The target was a class I SAM-dependent methyltransferase from Arthrobacter.

Target sequence: MQENPTHQHDPQESEPPAPPHEFWDGFYRERTQVWSGNPNALLVREVEGLNPGTAFELGCGEGADAVWLAKKGWEVTGMDISAVALERAAAHARDAGVDNLVTLLEADLAEWSATDPGTCPGYDLVCAQYLHSPTELPRNAILLRAVAAVAPRGRLLVVGHQDFPPWGRHPAPDPALPTAGELAEELGLVAAGWIIETAEAIPRTVQGPEGQEAVVHDNVLLAQRGA

Starting nanobody, numbered sequentially along the chain: QVQLQESGGGLVQPGGSLRLSCAASGSGFSNYIFGWYRQPPGKQREWVATIFTLGRTFYADSVKGRFAISRDNAKNTVYLQMNDLKPEDTAVYYCNAQRLGGNSWGQGTQVTVSS

Predicted structure:
Amino acid sequence: MQENPTHQHDPQESEPPAPPHEFWDGFYRERTQVWSGNPNALLVREVEGLNPGTAFELGCGEGADAVWLAKKGWEVTGMDISAVALERAAAHARDAGVDNLVTLLEADLAEWSATDPGTCPGYDLVCAQYLHSPTELPRNAILLRAVAAVAPRGRLLVVGHQDFPPWGRHPAPDPALPTAGELAEELGLVAAGWIIETAEAIPRTVQGPEGQEAVVHDNVLLAQRGA
Amino acid sequence: QVQLQESGGGLVQPGGSLRLSCAASGSGFSNYIFGWYRQPPGKQREWVATIFTLGRTFYADSVKGRFAISRDNAKNTVYLQMNDLKPEDTAVYYCNAQRLGGNSWGQGTQVTVSS
Repeated sequence: MQENPTHQHDPQESEPPAPPHEFWDGFYRERTQVWSGNPNALLVREVEGLNPGTAFELGCGEGADAVWLAKKGWEVTGMDISAVALERAAAHARDAGVDNLVTLLEADLAEWSATDPGTCPGYDLVCAQYLHSPTELPRNAILLRAVAAVAPRGRLLVVGHQDFPPWGRHPAPDPALPTAGELAEELGLVAAGWIIETAEAIPRTVQGPEGQEAVVHDNVLLAQRGA
Repeated sequence: QVQLQESGGGLVQPGGSLRLSCAASGSGFSNYIFGWYRQPPGKQREWVATIFTLGRTFYADSVKGRFAISRDNAKNTVYLQMNDLKPEDTAVYYCNAQRLGGNSWGQGTQVTVSS
């Protein structure tokens, strides 16, 4: 079960936020392992039936998804802003014996373009999973650039939060997150002739610190680019 | 950390061919992604081609079918075979090597396609 830092209240009302690089390196450094080490179940569900090719993962963190994709035969490029996370991802790829299939790049996604060194505009699969951050993150601009990195007949997979439980700290003034269908429209996929293969809200029961339960939803968008 | 030196540029007539080489010195050649970029006169540097660690290649639309990138891990060298050259291919061509913790550029080699 992955811990998601976007569930914390926005610190904008106090001190200026740390630059994203410093925030994420600090976040990872304070913990020996941030994420479960298992691939995201929705990634597995949507991808395991696809023929492997090249994959690009935006925000790969400690590399659980990238390593899983590589074990399935994908040639994976993973990008993250945190050097601490990427060092762990590299170790996980070596331990799994798939380091020859995993390329890791340190970059700020807000400034990245598919033609930058290390990437290309022609991946068979582009994945973005839980691109949410308490730091400044221009998510829609990043996802538009991810769309540009998908090869003809390739696929875009976006997995993210749709809602949050009623307890704990949330970005309370956070505007409603788009549904998968709304995201597909915001990215212009339908107008550009992409096939929307999955656009769902997936329920998940979560448990609070006082034993409360709620149902929250993750959204899943899988879309295939035309020829 | 690698150091890169391009060679093989020059003056060629339209329809001609050139082969650029990028010799890499230093360790870890096989772990780098390599690319070719070019800067036409008075324009910004633009992407031409990329070759990944396992040999998969990608090309800009403007050169697809005419250019071929390749790598020889035994010789620590990346190549750009350029066929059917056009005046718009005139540029300084740069080699790039990228991996986690390392990004290197060569100094460039001039290609001039005379009109």

All structures and binding outcomes here were predicted by computer, and none was measured in an experiment.

The first mutant, p.Phe52Tyr/p.Phe58Arg, changed two CDR2 residues on a target loop, where Phe52 had packed against Cys120 and Tyr123, and Phe58 against Cys120 and Gly122. It was expected to fall far short of the starting design. No reliable binding pose emerged, so the contacts could not say which mutation was responsible.

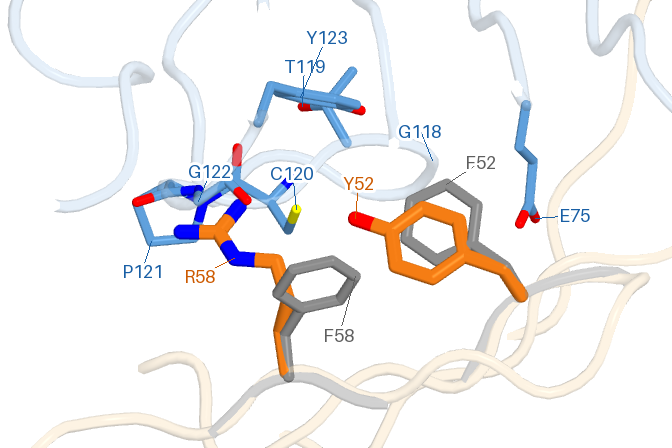
The p.Phe52Tyr/p.Phe58Arg mutant laid onto the starting pose near target Cys120, Gly122 and Tyr123, with old side chains gray, new ones orange and target residues blue. Dashes in these pictures mark polar contacts in a single prediction; some don't hold up in repeat predictions, and the text doesn't count them.

Next, p.Phe58Arg/p.Arg99Tyr replaced the same Phe58 along with CDR3's Arg99, which only grazed target Leu104. Predicted affinity improved, and this became the working design. Arg58 kept the packing on target Cys120 and Gly122, and added a hydrogen bond to the Gly122 backbone and a salt bridge with Asp124. Tyr99 remained peripheral. The charge pairing plausibly helped, though the two mutations were not separated.

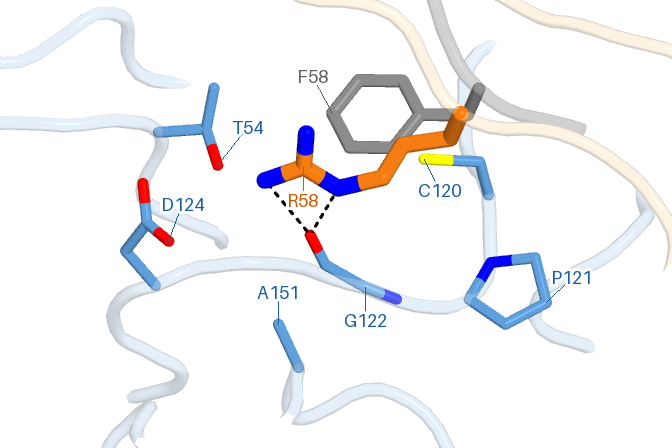
The p.Phe58Arg site, with target Cys120, Gly122 and Asp124.

In p.Arg56Ser/p.Leu100Ile, the outgoing CDR2 arginine had formed a salt bridge with target Glu75, hydrogen-bonded to the Pro52 backbone and packed on Gly53 and Thr54. CDR3's Leu100 had rested on target Ala90 and Leu104. The prediction was a large setback. With no dependable pose to inspect, the cause remained unclear.

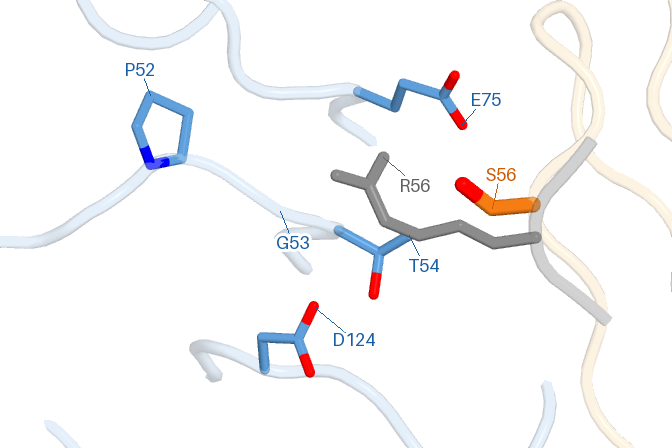
The p.Arg56Ser site, with target Pro52, Gly53, Thr54 and Glu75.

The mutation p.Gly101Leu placed a side chain at a CDR3 position that had made no steady contact. This mutant was expected to surpass the working design by a wide margin, and it took over. The new leucine packed against Leu86, Glu87 and Ala90 on a target helix and Leu104 on a strand. It probably covered a largely hydrophobic patch that glycine had left open. The binder's neighboring Leu100 also gained contacts with target Arg94 and Val102.

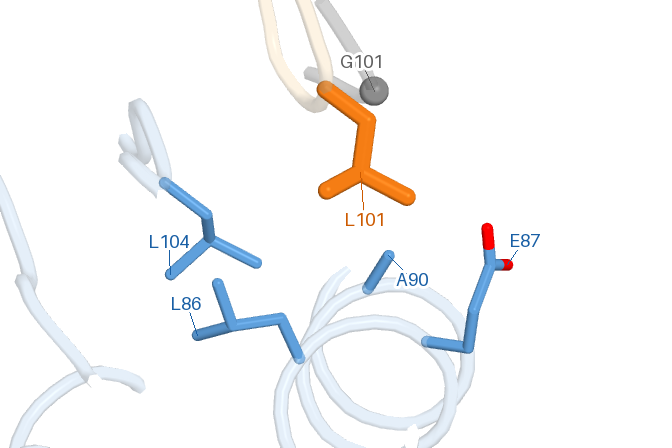
The p.Gly101Leu site, with target Leu86, Glu87, Ala90 and Leu104.

Two CDR1 residues changed in p.Gly28Asn/p.Ile33Val. Gly28 had no stable contact, and Ile33 by now only brushed target Thr77 and Thr103. Modelled affinity rose, and both mutations were carried forward. Asn28 made no lasting contact either, but Val33 settled against target Thr103. In CDR3, Tyr99 gained a hydrogen bond to target Asp99, and Leu100 a backbone hydrogen bond to target Val102, while a few packing contacts were lost. The smaller valine may have allowed a closer fit, although a contribution from Asn28 could not be excluded.

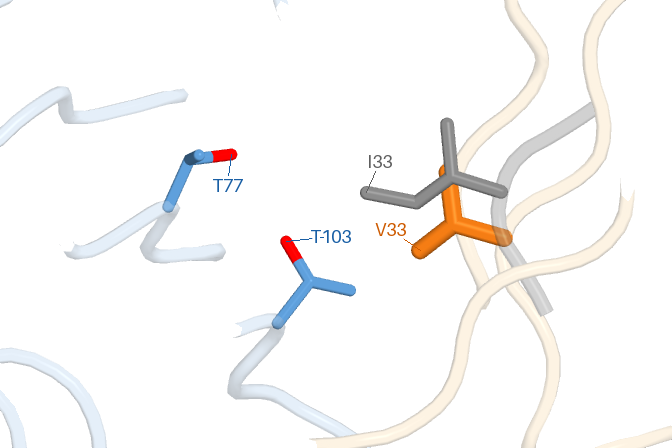
The p.Ile33Val site, with target Thr77 and Thr103.

With p.Thr53Val, CDR2 gave up a threonine that hydrogen-bonded to target Glu75 through both backbone and side chain, and also to the backbone of target Asn100. The change was predicted to be neutral, so the working design stayed. Valine kept only the backbone bond to Glu75. The hydroxyl apparently added little, perhaps because water could satisfy the same partners.

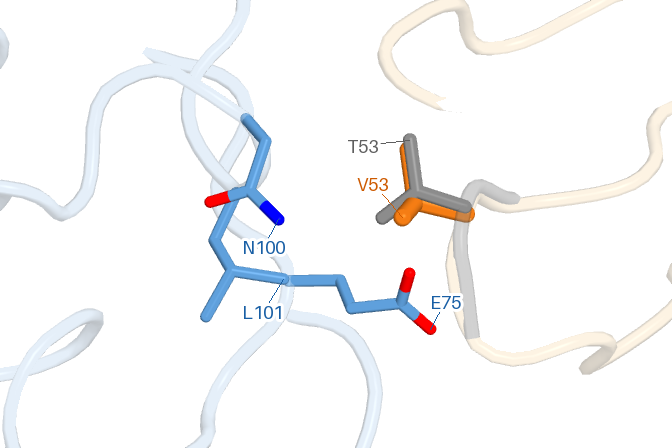
The p.Thr53Val site, with target Glu75, Asn100 and Leu101.

The mutant p.Arg58Lys/p.Tyr99Arg revisited two positions. Arg58 had been bonding to target Thr54, the Gly122 backbone and Asp124, while Tyr99 packed against and hydrogen-bonded to target Asp99. It was expected to bind less well than the working design and was set aside. Lys58 kept the Asp124 salt bridge and the Gly122 bond but merely packed on Thr54, and Arg99 formed a salt bridge with target Asp99. Either lysine's more limited hydrogen bonding or the loss of the tyrosine ring could have been the cost.

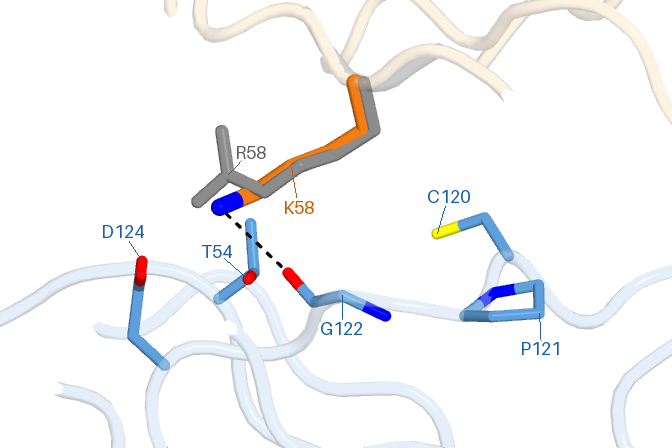
The p.Arg58Lys site, with target Thr54, Gly122 and Asp124.

In p.Arg56Thr/p.Gln98His, the binder lost Arg56, with its links to target Pro52, Gly53, Thr54 and Glu75, and CDR3's Gln98, which lay against target Thr103 and Gly118. Predicted affinity stayed about level, and the pair was not kept. Thr56 packed on target Thr54 and hydrogen-bonded to Glu75, while His98 touched Thr103 and Leu105. These substitute contacts may have been roughly as useful as the originals.

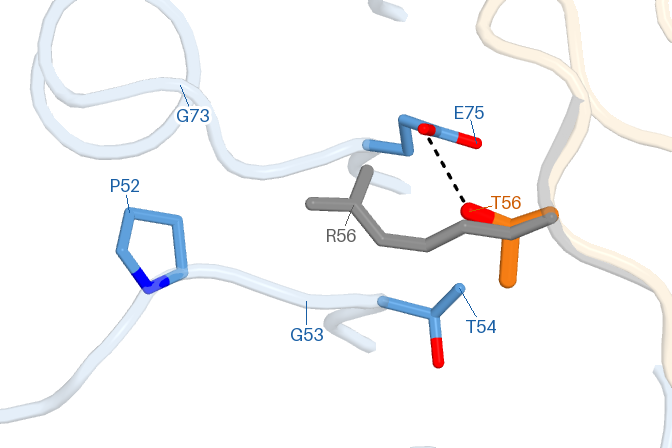
The p.Arg56Thr site, with target Pro52, Gly53, Thr54 and Glu75.

The single mutation p.Arg58Glu reversed the charge of the residue bonded to target Thr54, Gly122 and Asp124. The computed result was a severe setback. Glu58 packed on target Cys120 and Gly122 but made none of the arginine's polar bonds, and the binder's Arg56 left Glu75 to pair with Asp124 instead. Putting an acid near Asp124 probably turned an attraction into a repulsion.

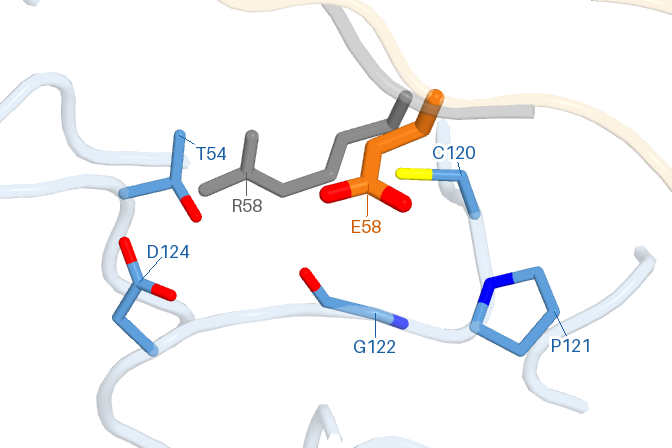
The p.Arg58Glu site, with target Thr54, Cys120, Gly122 and Asp124.

The pair p.Arg56Ser/p.Leu100Ile was then tried on the updated working design. Arg56 still bridged to target Glu75, while Leu100 now packed on target Ala90, Arg94, Asp99 and Val102 and made backbone hydrogen bonds with Val102 and Leu104. This time the mutant was expected to roughly equal the working design, which remained in place. Ser56 made almost no contact, and Ile100 packed on target Ala90, Asp99 and Leu104, keeping the backbone bond to Leu104. The mutations acquired since the earlier attempt, perhaps especially Leu101, seemed to have made the interface more forgiving.

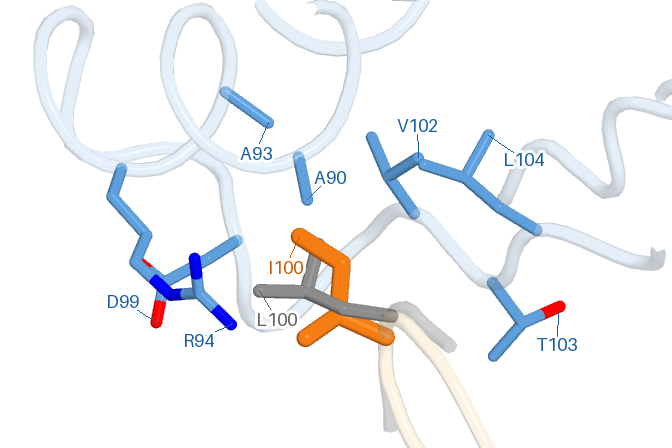
The p.Leu100Ile site, with target Ala90, Arg94, Asp99, Val102 and Leu104.

With p.Leu101Phe, an aromatic ring replaced the CDR3 leucine lying on target Leu86, Glu87 and Leu104. Predicted affinity weakened, and the leucine stayed. Phenylalanine reached Leu86 and Leu104 but lost Glu87. Its flat, rigid ring probably matched this patch less well than a branched aliphatic side chain.

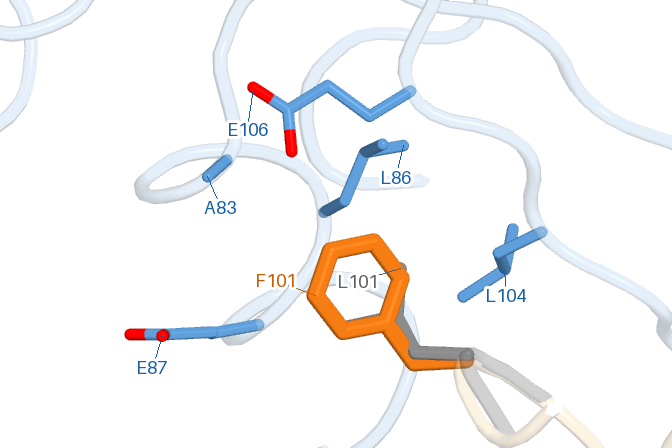
The p.Leu101Phe site, with target Leu86, Glu87 and Leu104.

The mutation p.Arg56His changed only the arginine that held target Glu75 and the Pro52 backbone. It came out as neutral in the prediction and was not adopted. Histidine packed on target Gly53, Thr54 and Glu75 without either polar bond, suggesting that this salt bridge, in this background, was dispensable.

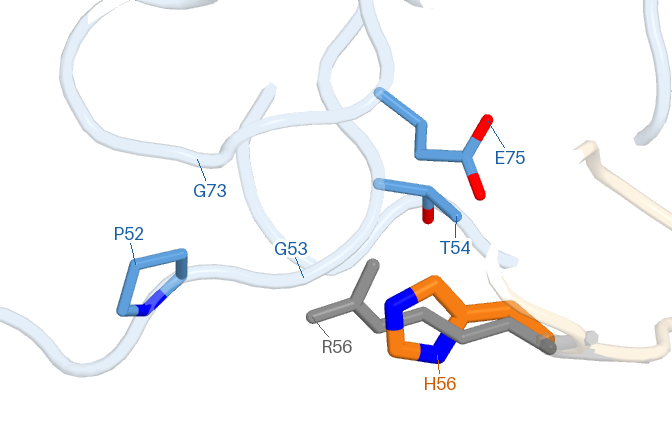
The p.Arg56His site, with target Pro52, Gly53, Thr54 and Glu75.

In p.Thr53His/p.Tyr99Gln, the outgoing threonine had bonded to target Glu75 and Asn100, and the tyrosine to target Asp99. The mutant was expected to bind about as well as the working design, which was retained. His53 kept the backbone bond to Glu75 and packed on target Asn100, Leu101 and Val102, whereas Gln99 hardly reached the target. Gains and losses, including several elsewhere in the interface, may have cancelled out.

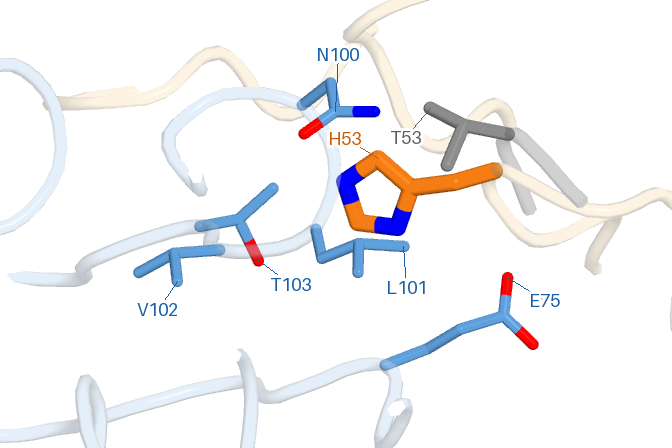
The p.Thr53His site, with target Glu75, Asn100, Leu101 and Val102.

The mutant p.Leu54Val/p.Leu100Trp shrank one leucine and enlarged another. CDR2's Leu54 had packed on target Glu75 and Leu101, with a backbone bond to Glu75, and CDR3's Leu100 had touched the target helix while bonding to the Val102 and Leu104 backbones. Modelled affinity fell sharply. Val54 kept only its backbone bond. Trp100 packed on target Glu87, Ala90 and Leu104 but lost both backbone bonds, and framework Tyr37 let go of target Pro117 and Gly118. The bulky ring may have displaced CDR3, though the lost packing at position 54 could also have mattered.

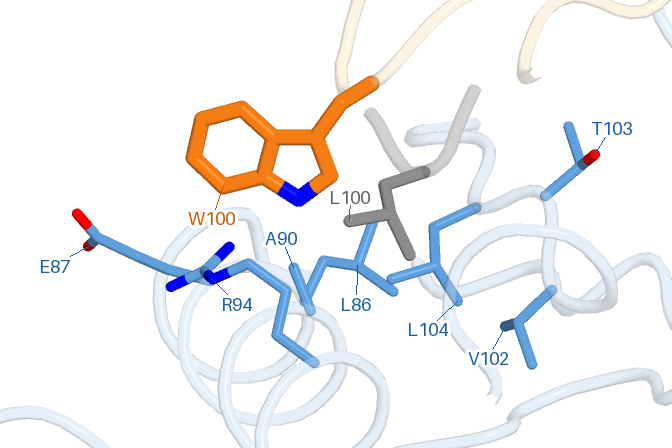
The p.Leu100Trp site, with target Glu87, Ala90, Arg94, Val102 and Leu104.

The best design overall carried p.Gly28Asn/p.Ile33Val/p.Phe58Arg/p.Arg99Tyr/p.Gly101Leu. It was predicted to bind far better than the starting nanobody, with a confidently modelled interface.

Final sequence: QVQLQESGGGLVQPGGSLRLSCAASGSNFSNYVFGWYRQPPGKQREWVATIFTLGRTRYADSVKGRFAISRDNAKNTVYLQMNDLKPEDTAVYYCNAQYLLGNSWGQGTQVTVSS

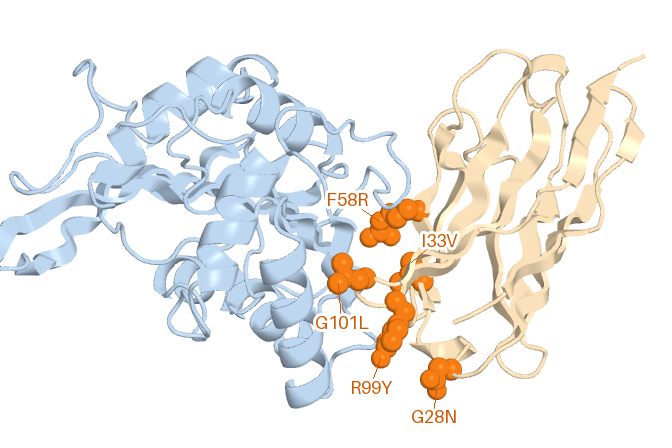
The final complex, with the target pale blue, the binder pale orange and side chains that differ from the start shown as orange spheres.

For this target, the predictions most clearly favored two binder residues: leucine at 101, covering target Leu86, Glu87 and Leu104, and arginine at 58, reaching target Thr54, Gly122 and Asp124. They also supported a medium-sized aliphatic residue at 100, with its backbone bonded to the target strand around Leu104. Val33 against target Thr103 and Tyr99 against target Asp99 belonged to the best combination, though neither was tested alone. Framework Tyr37, Trp47 and Trp105, together with CDR2's Phe52, held the target loop from Pro117 to Pro121.

Binder positions 53 and 56 accepted varied side chains once the rest was in place, with the backbones of 53 and 54 bonding to target Glu75. The predictions argued against an acid at 58 and against glycine or phenylalanine at 101. Tryptophan at 100, valine at 54, tyrosine at 52 and lysine at 58 also warranted caution, though each was seen only alongside another mutation.